# Nanobody design against a CHRD domain-containing protein

The target is a CHRD domain-containing protein from Streptomycetaceae.

Target sequence: MSRLALTPSVQPKTGTTAPLNLTAQLTAGALSGNTGVSFTNTGREVLYIQSGATATIASVQIGTTIEGQAVGPIALNLHSSAVDVIGPFPTDENQANGQIYVDFTTPANVTGVALVQNGGVF

Starting nanobody, numbered sequentially along the chain: QVQLVETGGGLVQPGGSLRLSCTASGFPFRSFFMTWYRQAPGKQRELVAVILNNPDETNYTDSVRGRFTISRDNTKNMVYLQMNSLKPEDTAVYYCNVFGRDSWGQGTQVTVSS

Folding the sequences together gives this model.
Amino acid sequence: MSRLALTPSVQPKTGTTAPLNLTAQLTAGALSGNTGVSFTNTGREVLYIQSGATATIASVQIGTTIEGQAVGPIALNLHSSAVDVIGPFPTDENQANGQIYVDFTTPANVTGVALVQNGGVF
Amino acid sequence: QVQLVETGGGLVQPGGSLRLSCTASGFPFRSFFMTWYRQAPGKQRELVAVILNNPDETNYTDSVRGRFTISRDNTKNMVYLQMNSLKPEDTAVYYCNVFGRDSWGQGTQVTVSS
Repeated sequence: MSRLALTPSVQPKTGTTAPLNLTAQLTAGALSGNTGVSFTNTGREVLYIQSGATATIASVQIGTTIEGQAVGPIALNLHSSAVDVIGPFPTDENQANGQIYVDFTTPANVTGVALVQNGGVF
Repeated sequence: QVQLVETGGGLVQPGGSLRLSCTASGFPFRSFFMTWYRQAPGKQRELVAVILNNPDETNYTDSVRGRFTISRDNTKNMVYLQMNSLKPEDTAVYYCNVFGRDSWGQGTQVTVSS
């Protein structure tokens, strides 16, 4: 099990910076041989996942316990030949280190990932 | 504490079959996805199969699809790997694990040779 650490691109406000090219981010690479992704979660991050012709399950690992018991993951069915968006992530899903872990049951079917952080709430 | 004990490995001829078993404890087993990994000498550990908390939902790496079957018994906290049509390249130490966790047992050796 290995996770690609993602650094977010900040969603730009109009009039200040060029628009974010999400297609370029998704086509630049996928998991780089990893089976999942990790990223620091502040509650403002949104994850984009591009799938090939066969989709996979994205499994969001829950980092908190309930009454001393581990909590099972959130399973999300991705769409084939599509880009799915998930998030923002509540911070009570964070691992002890403050990160979100998303693992894929068939990582080879993920053809691109991009992490975007909300540039601010007005 | 997660504990995983793999059994059922052995020496088998090409084309033969083996059934691996994994006893799991220390976590709410029926709420988690379970996996089999394998590690051949000098290679990195690789995912072989995954079974979701719904036992009907399974997936496999391409090299074993159609030959291996993962299953689970939620009443006994057991995971199984039925391995058919075994090939020399299937020779490895096999590990079960909780999907997304890094809690490795001793594994069980599978050797396929004539």

All structures and binding outcomes described here are computed, and none is measured.

1. The first step makes the replacement L52G in the binder's CDR2 loop, where leucine lightly brushes target I57 and T105. The variant underperforms in silico, so the starting design remains the running best. No reliable bound structure emerges for it. Glycine removes the side chain and loosens the backbone, so leucine may matter for the shape of the loop as well as for its modest contact.

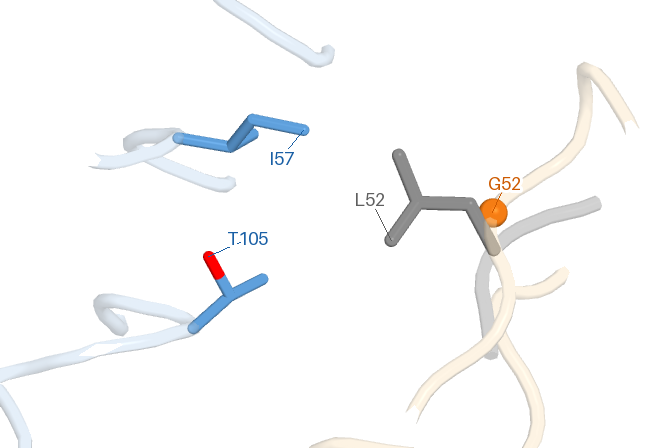
L52G beside target I57 and T105, with the old side chain in gray, the new one in orange and target residues in blue. The close-ups each come from a single predicted structure, whose polar contacts are dashed; the text goes by what most predictions agree on, which may be fewer bonds.

2. P28I in CDR1 comes with L52I and N54D in CDR2. Binder P28 rests against target A70, L52 grazes target I57 and T105, and N54 has no lasting contact. The result is a predicted loss, and the set is dropped. The variant cannot be placed on the target with confidence. Losing proline's rigidity or moving leucine's branch closer to the backbone could disturb the loops, but the effects cannot be separated.

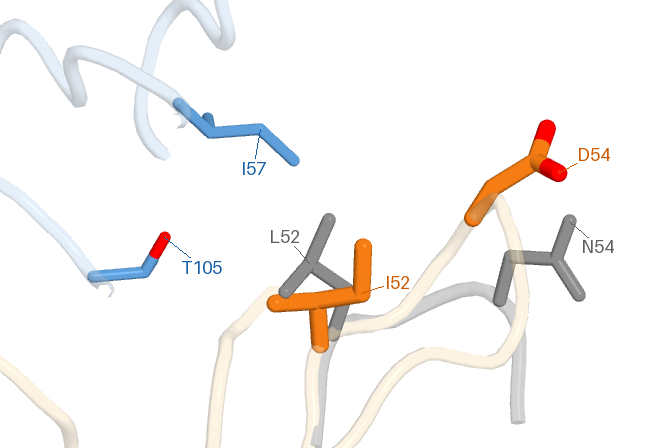
L52I and N54D, shown with target I57 and T105.

3. G100K puts a long, positive side chain on the CDR3 glycine whose backbone hydrogen-bonds to target R3. This replacement is predicted to diminish binding, and glycine stays. The modelled complex is too uncertain to show new contacts. A side chain here may crowd the site or disfavor the backbone shape that reaches R3, and a positive charge near that arginine could add repulsion.

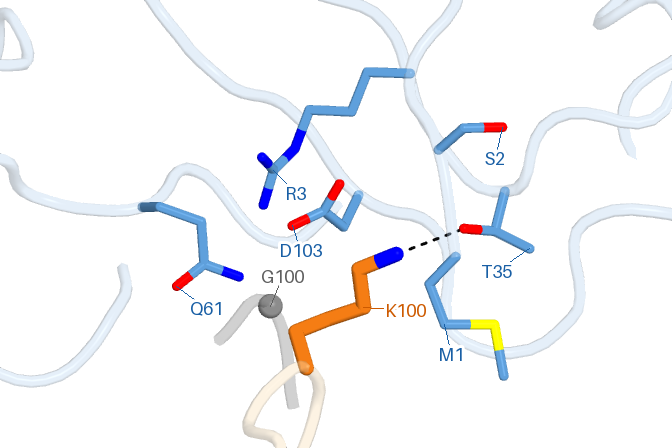
G100K among target residues including M1, R3, Q61 and D103.

4. This step combines N53R in CDR2 with F99M and R101K in CDR3. Binder N53 makes no persistent contact, F99 lies against target M1, S59, D103, F104 and T105, and R101 skims target M1 and A70. The combination outperforms the starting design in silico and becomes the running best. R53 now hydrogen-bonds to the backbone of target P73, while M99 covers target D103, F104 and T105. K101 keeps the same faint contacts, and the binder's framework Y37 settles against target M1. Arginine's reach and methionine's flexibility are plausible contributors, though neither can be credited alone.

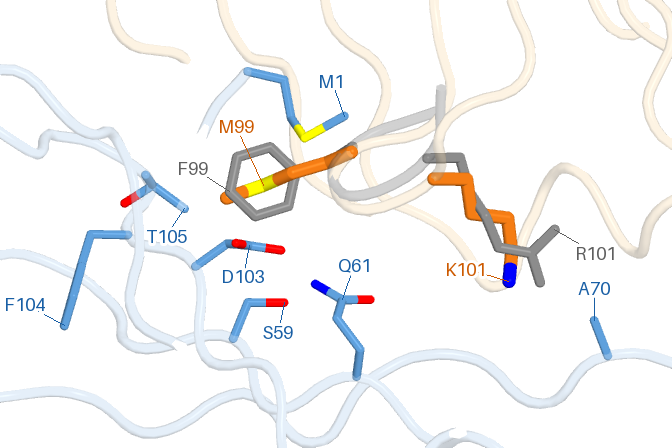
F99M and R101K with target M1, S59, A70 and D103 to T105.

5. F33S in CDR1 is paired with G100D in CDR3. In the running best, the F33 ring sits on target S59 and T105, and the G100 backbone bonds to target R3. A large predicted loss follows, and neither replacement is kept. There is no dependable model of the complex. Serine probably leaves a gap where the ring was, and any attraction between aspartate and R3 is not enough to rescue the pair.

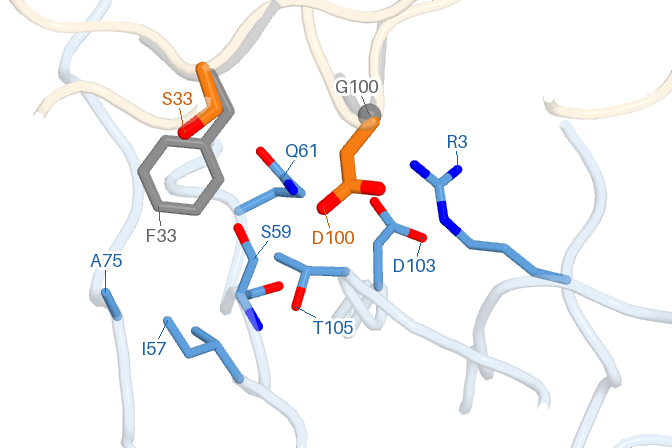
F33S and G100D laid onto the earlier design's pose, near target R3, S59 and T105.

6. S31D and F32H alter CDR1, and N59L alters CDR2. Binder S31 just reaches target G72 and P73, F32 lies along target A70 to P73, and N59 both touches and hydrogen-bonds to target T106. The set is computed to be strongly unfavorable and is discarded. Its placement on the target is unresolved. One likely cost is exchanging phenylalanine for a smaller, more polar ring against a largely nonpolar stretch, although the other replacements may share the blame.

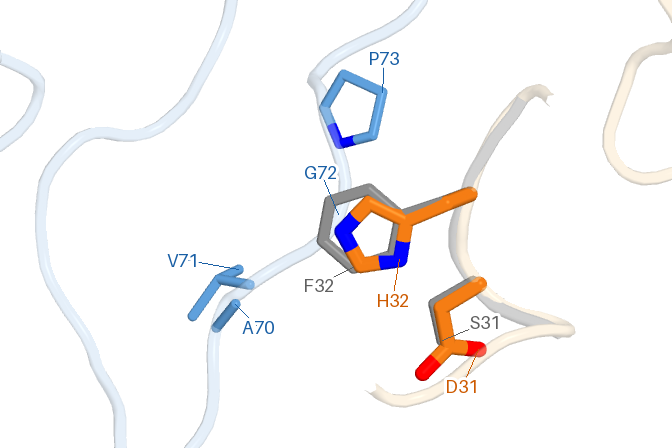
S31D and F32H superimposed on the earlier pose, alongside target A70, V71, G72 and P73.

7. M99L exchanges one hydrophobic side chain for another in CDR3, where methionine presses against target D103, F104 and T105. It is predicted to be highly damaging, so M99 remains. No convincing bound arrangement is found. Because the two residues are similar in size, shape is the likelier explanation: leucine's short fork may not lie against this surface as methionine's longer chain, or the original flat ring, can.

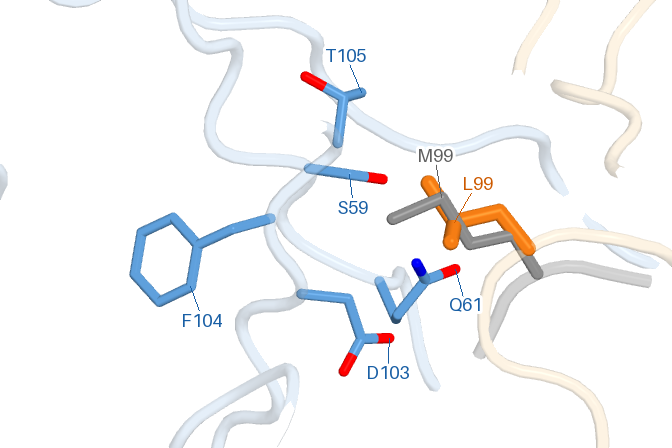
M99L facing target S59, Q61, D103, F104 and T105.

8. P28L in CDR1 accompanies G100H and D102S in CDR3. Binder P28 contacts target A70, G100 makes its backbone hydrogen bond to target R3, and D102 only grazes target M1. Together they underperform the running best in silico and are not carried forward. New contacts cannot be assigned reliably. The result fits a preference for glycine at binder position 100, without excluding a cost from the other two replacements.

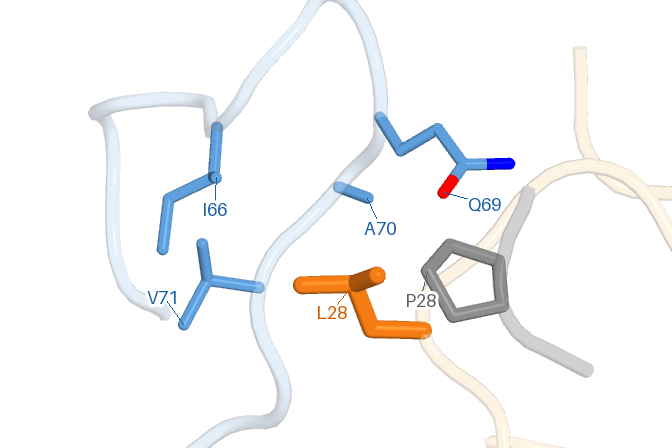
P28L near target I66, Q69, A70 and V71.

9. S31H in CDR1 and V50K in CDR2 change two residues with light contacts, S31 to target G72 and P73, and V50 to target T105. The pair is predicted to diminish binding sharply, leaving the running best unchanged. The variant has no well-defined position on the target, and the old contacts do little to explain so large an effect. Lysine may bring a charge into a sheltered spot better suited to valine.

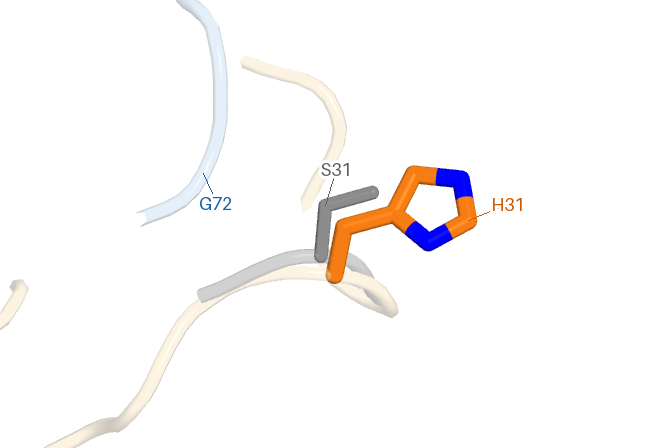
S31H overlaid on the earlier pose, next to target G72.

10. P28N removes a proline from CDR1, while R53P introduces one into CDR2. Binder P28 leans on target A70, and R53 hydrogen-bonds to the backbone of target P73. This variant underperforms by a wide margin in silico and is set aside. Its bound structure is uncertain. Proline cannot donate a hydrogen bond and may bend CDR2, though the change at position 28 could also contribute.

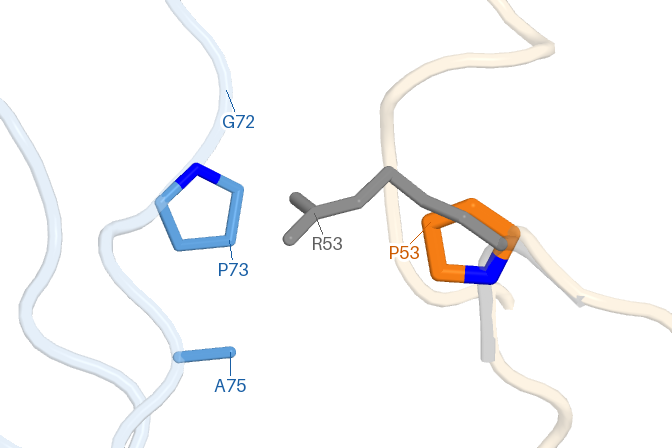
R53P laid onto the earlier pose, with target G72, P73 and A75.

11. Both S31A and F33I fall in CDR1. Binder S31 sits at the edge of target G72 and P73, and F33 covers target S59 and T105. The predicted loss is large, and both are rejected. No trustworthy pose is available. Alanine removes only a hydroxyl, so suspicion falls mainly on trading a broad aromatic face for branched isoleucine, but this step does not isolate that trade.

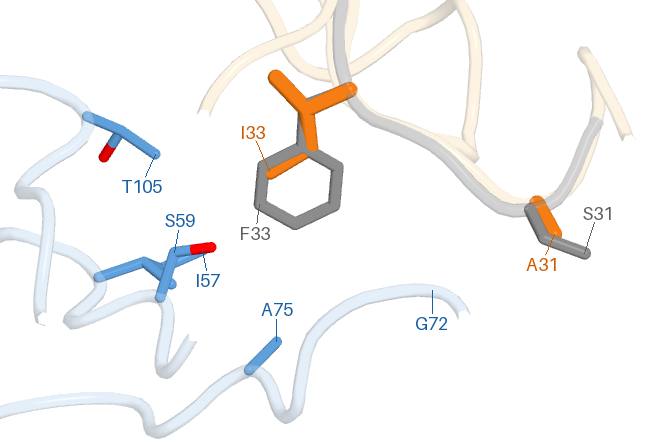
S31A and F33I placed on the earlier pose, with target I57, S59, G72, A75 and T105.

12. R53K keeps the positive charge on the CDR2 residue that bonds to the backbone of target P73. The replacement is computed to be very unfavorable, and arginine is retained. The lysine variant finds no clear docking position. Charge alone appears insufficient, and arginine's longer reach and flat guanidinium group probably offer a geometry that lysine cannot match.

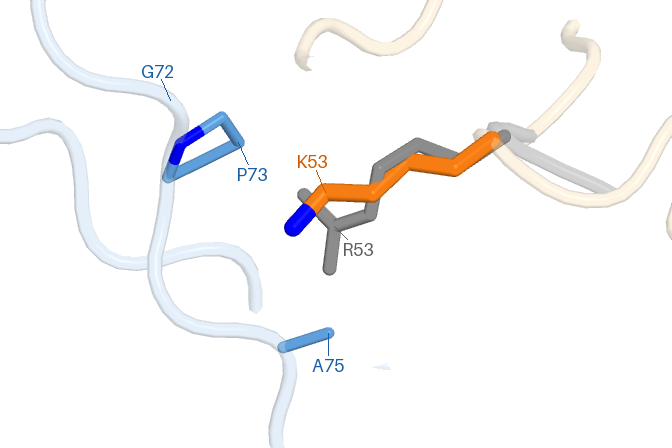
R53K beside target G72, P73 and A75.

13. N54D and N59H both change CDR2. Binder N54 has no stable partner on the target, whereas N59 rests on target T106 and hydrogen-bonds to it. The pair is predicted to boost binding greatly and becomes the running best. H59 hydrogen-bonds to target T105 and T106 and lies against T105, while binder M99 gains contact with target S59. D54 still has no steady contact. The histidine ring is thus the more visible explanation, although an indirect effect of aspartate remains possible.

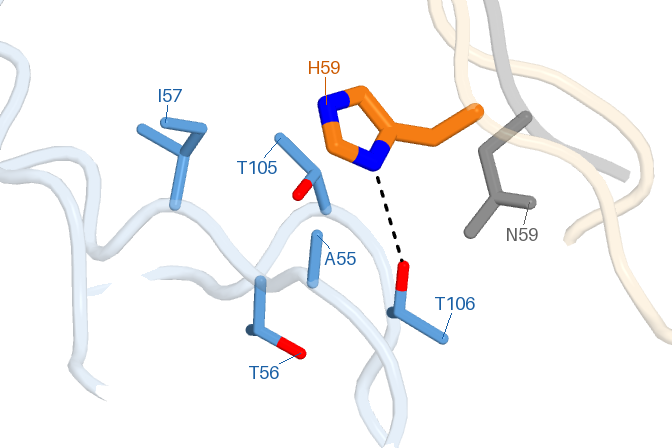
N59H with target A55, T56, I57, T105 and T106.

14. R53Y substitutes an aromatic residue for the CDR2 arginine that hydrogen-bonds to the backbone of target P73. The outcome is a large predicted loss, so R53 stays. Tyrosine also bonds to the P73 backbone, which means the contacts do not explain the result. Taken with the lysine variant, it suggests that neither the charge nor the hydrogen bond alone reproduces what arginine provides.

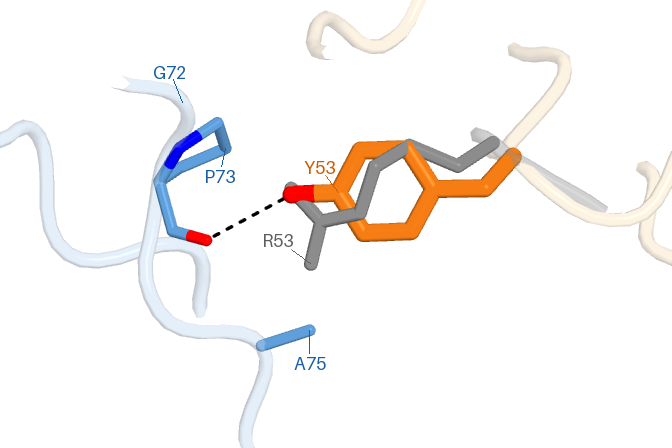
R53Y next to target G72, P73 and A75.

15. P28L and S31A are combined in CDR1. In the running best, P28 only brushes target Q69 and A70, and S31 does the same to target G72 and P73. The pair is computed to be unfavorable and is dropped. L28 retains a faint contact with target Q69, A31 matches serine's contacts, and binder H59 loses its hydrogen bond to target T105. These peripheral residues may influence how the whole binder sits.

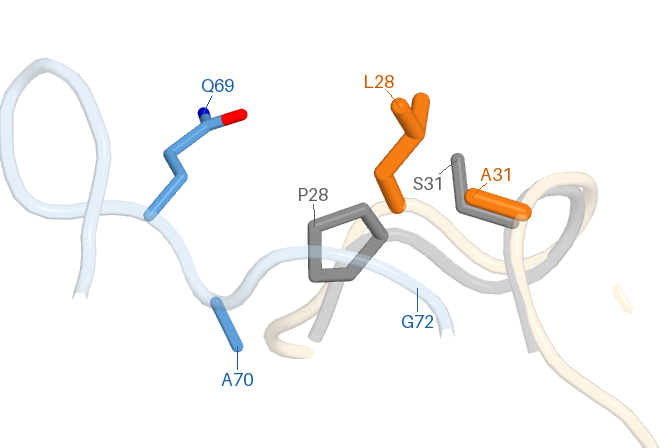
P28L and S31A near target Q69, A70 and G72.

16. This step brings together P28T and F33W in CDR1 and L52F in CDR2. Binder P28 skims target Q69 and A70, F33 now lies against target S59, P73 and A75, and L52 lightly meets target I57 and T105. The set is predicted to be severely damaging, and the running best stands. The complex cannot be modelled with confidence. Enlarging positions 33 and 52 at once may overfill the interface, though no single cause is established.

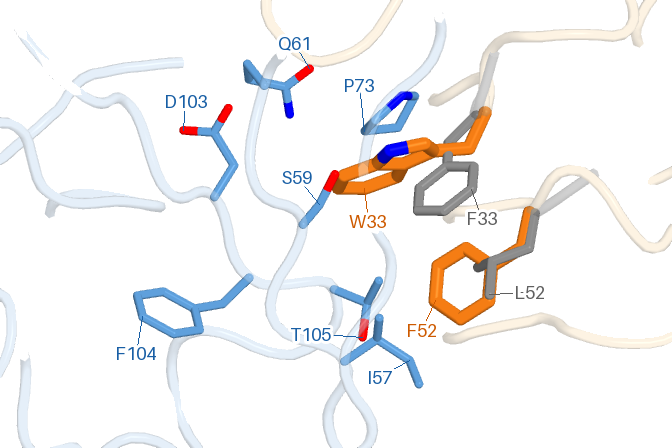
F33W and L52F superimposed on the earlier pose, among target residues including I57, S59, P73 and T105.

17. M99N places a short, polar amide in CDR3, where methionine spans target S59, D103, F104 and T105. It underperforms heavily in silico, and methionine is kept. No credible bound structure results. Asparagine probably cannot cover the same surface, and burying its amide would be costly without well-placed hydrogen-bond partners.

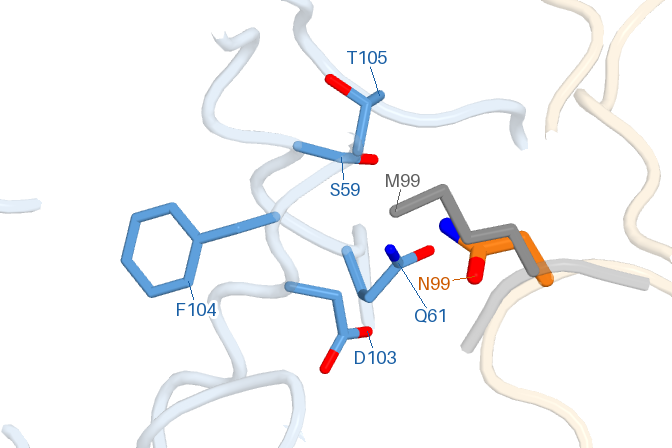
M99N overlaid on the earlier pose, with target S59, Q61 and D103 to T105.

18. S31E in CDR1 joins G100Y in CDR3. Binder S31 has glancing contact with target G72 and P73, and the G100 backbone bonds to target R3. The pair gives a predicted loss and is not adopted. E31 keeps the light contacts, but Y100 lies against target A70 instead of bonding to R3, and the binder shifts. Binder F33 gains contact with target T105, Y37 leaves target M1 to hydrogen-bond with the T105 backbone, V50 moves from target T105 to I57, and L47 parts from target P107. The new contacts apparently do not repay those given up.

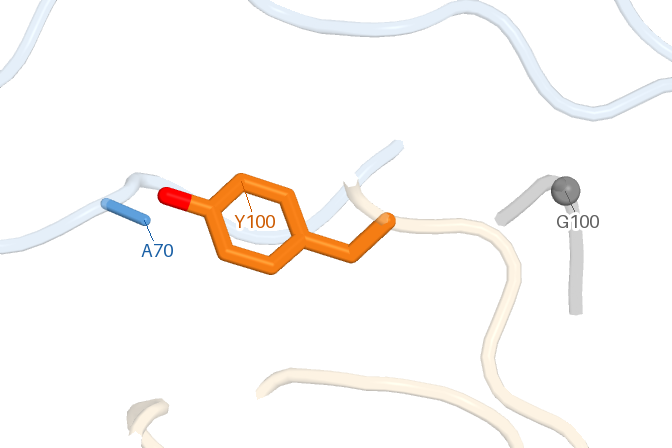
G100Y and target A70, with the old binder laid onto the new pose.

19. H59F puts a nonpolar ring in CDR2, where histidine hydrogen-bonds to target T105 and T106 and rests on T105. The replacement is predicted to be advantageous and becomes the running best. F59 gives up the hydrogen bonds and nestles against target A55, I57 and T105. Covering this largely nonpolar patch seems to be worth more than polar bonds that must compete with water.

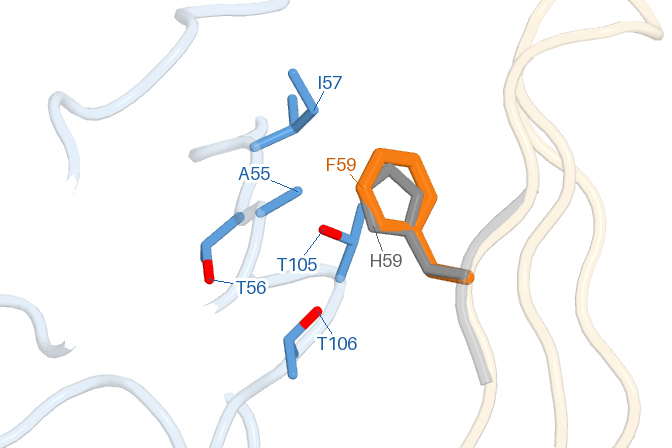
H59F with target A55, T56, I57, T105 and T106.

The best design overall is the one from step 19, which carries N53R, N54D, N59F, F99M and R101K. It far outperforms the starting design in silico, and its interface is predicted with confidence.

Final nanobody sequence: QVQLVETGGGLVQPGGSLRLSCTASGFPFRSFFMTWYRQAPGKQRELVAVILRDPDETFYTDSVRGRFTISRDNTKNMVYLQMNSLKPEDTAVYYCNVMGKDSWGQGTQVTVSS

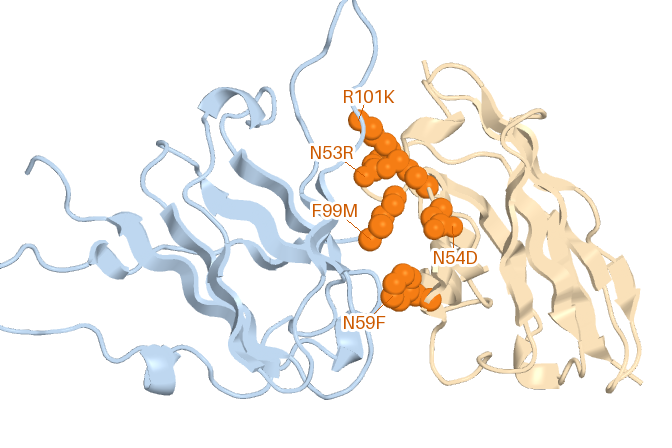
The whole final complex, with the target in pale blue, the binder in pale orange and side chains that differ from the start as orange spheres.

The predictions favor a mostly hydrophobic binding face supported by hydrogen bonds that involve backbone atoms. Binder F32 lies along target A70 to P73, F33 covers target S59, P73 and A75, and M99 spans target S59 and D103 to T105. Binder position 59 favors a ring, with phenylalanine the best of those tried against target A55, I57 and T105. Arginine suits binder position 53, where it reaches the target's P73 backbone, and glycine suits position 100, whose backbone meets target R3. Around these, binder Y37, L47, V50 and L52 supply aromatic or aliphatic contacts to target M1, P107, T105 and I57, respectively.

The clearest things to avoid, each a predicted loss on its own, are glycine at binder position 52, lysine or tyrosine at 53, leucine or asparagine at 99, and lysine at 100. Even conservative replacements can be costly. The predictions also favor leaving binder P28, S31, F32, F33 and V50 unchanged, although that evidence comes only from combined replacements. Binder D54 and K101 arrive in favorable combinations but make little or no contact, so their own value is unknown.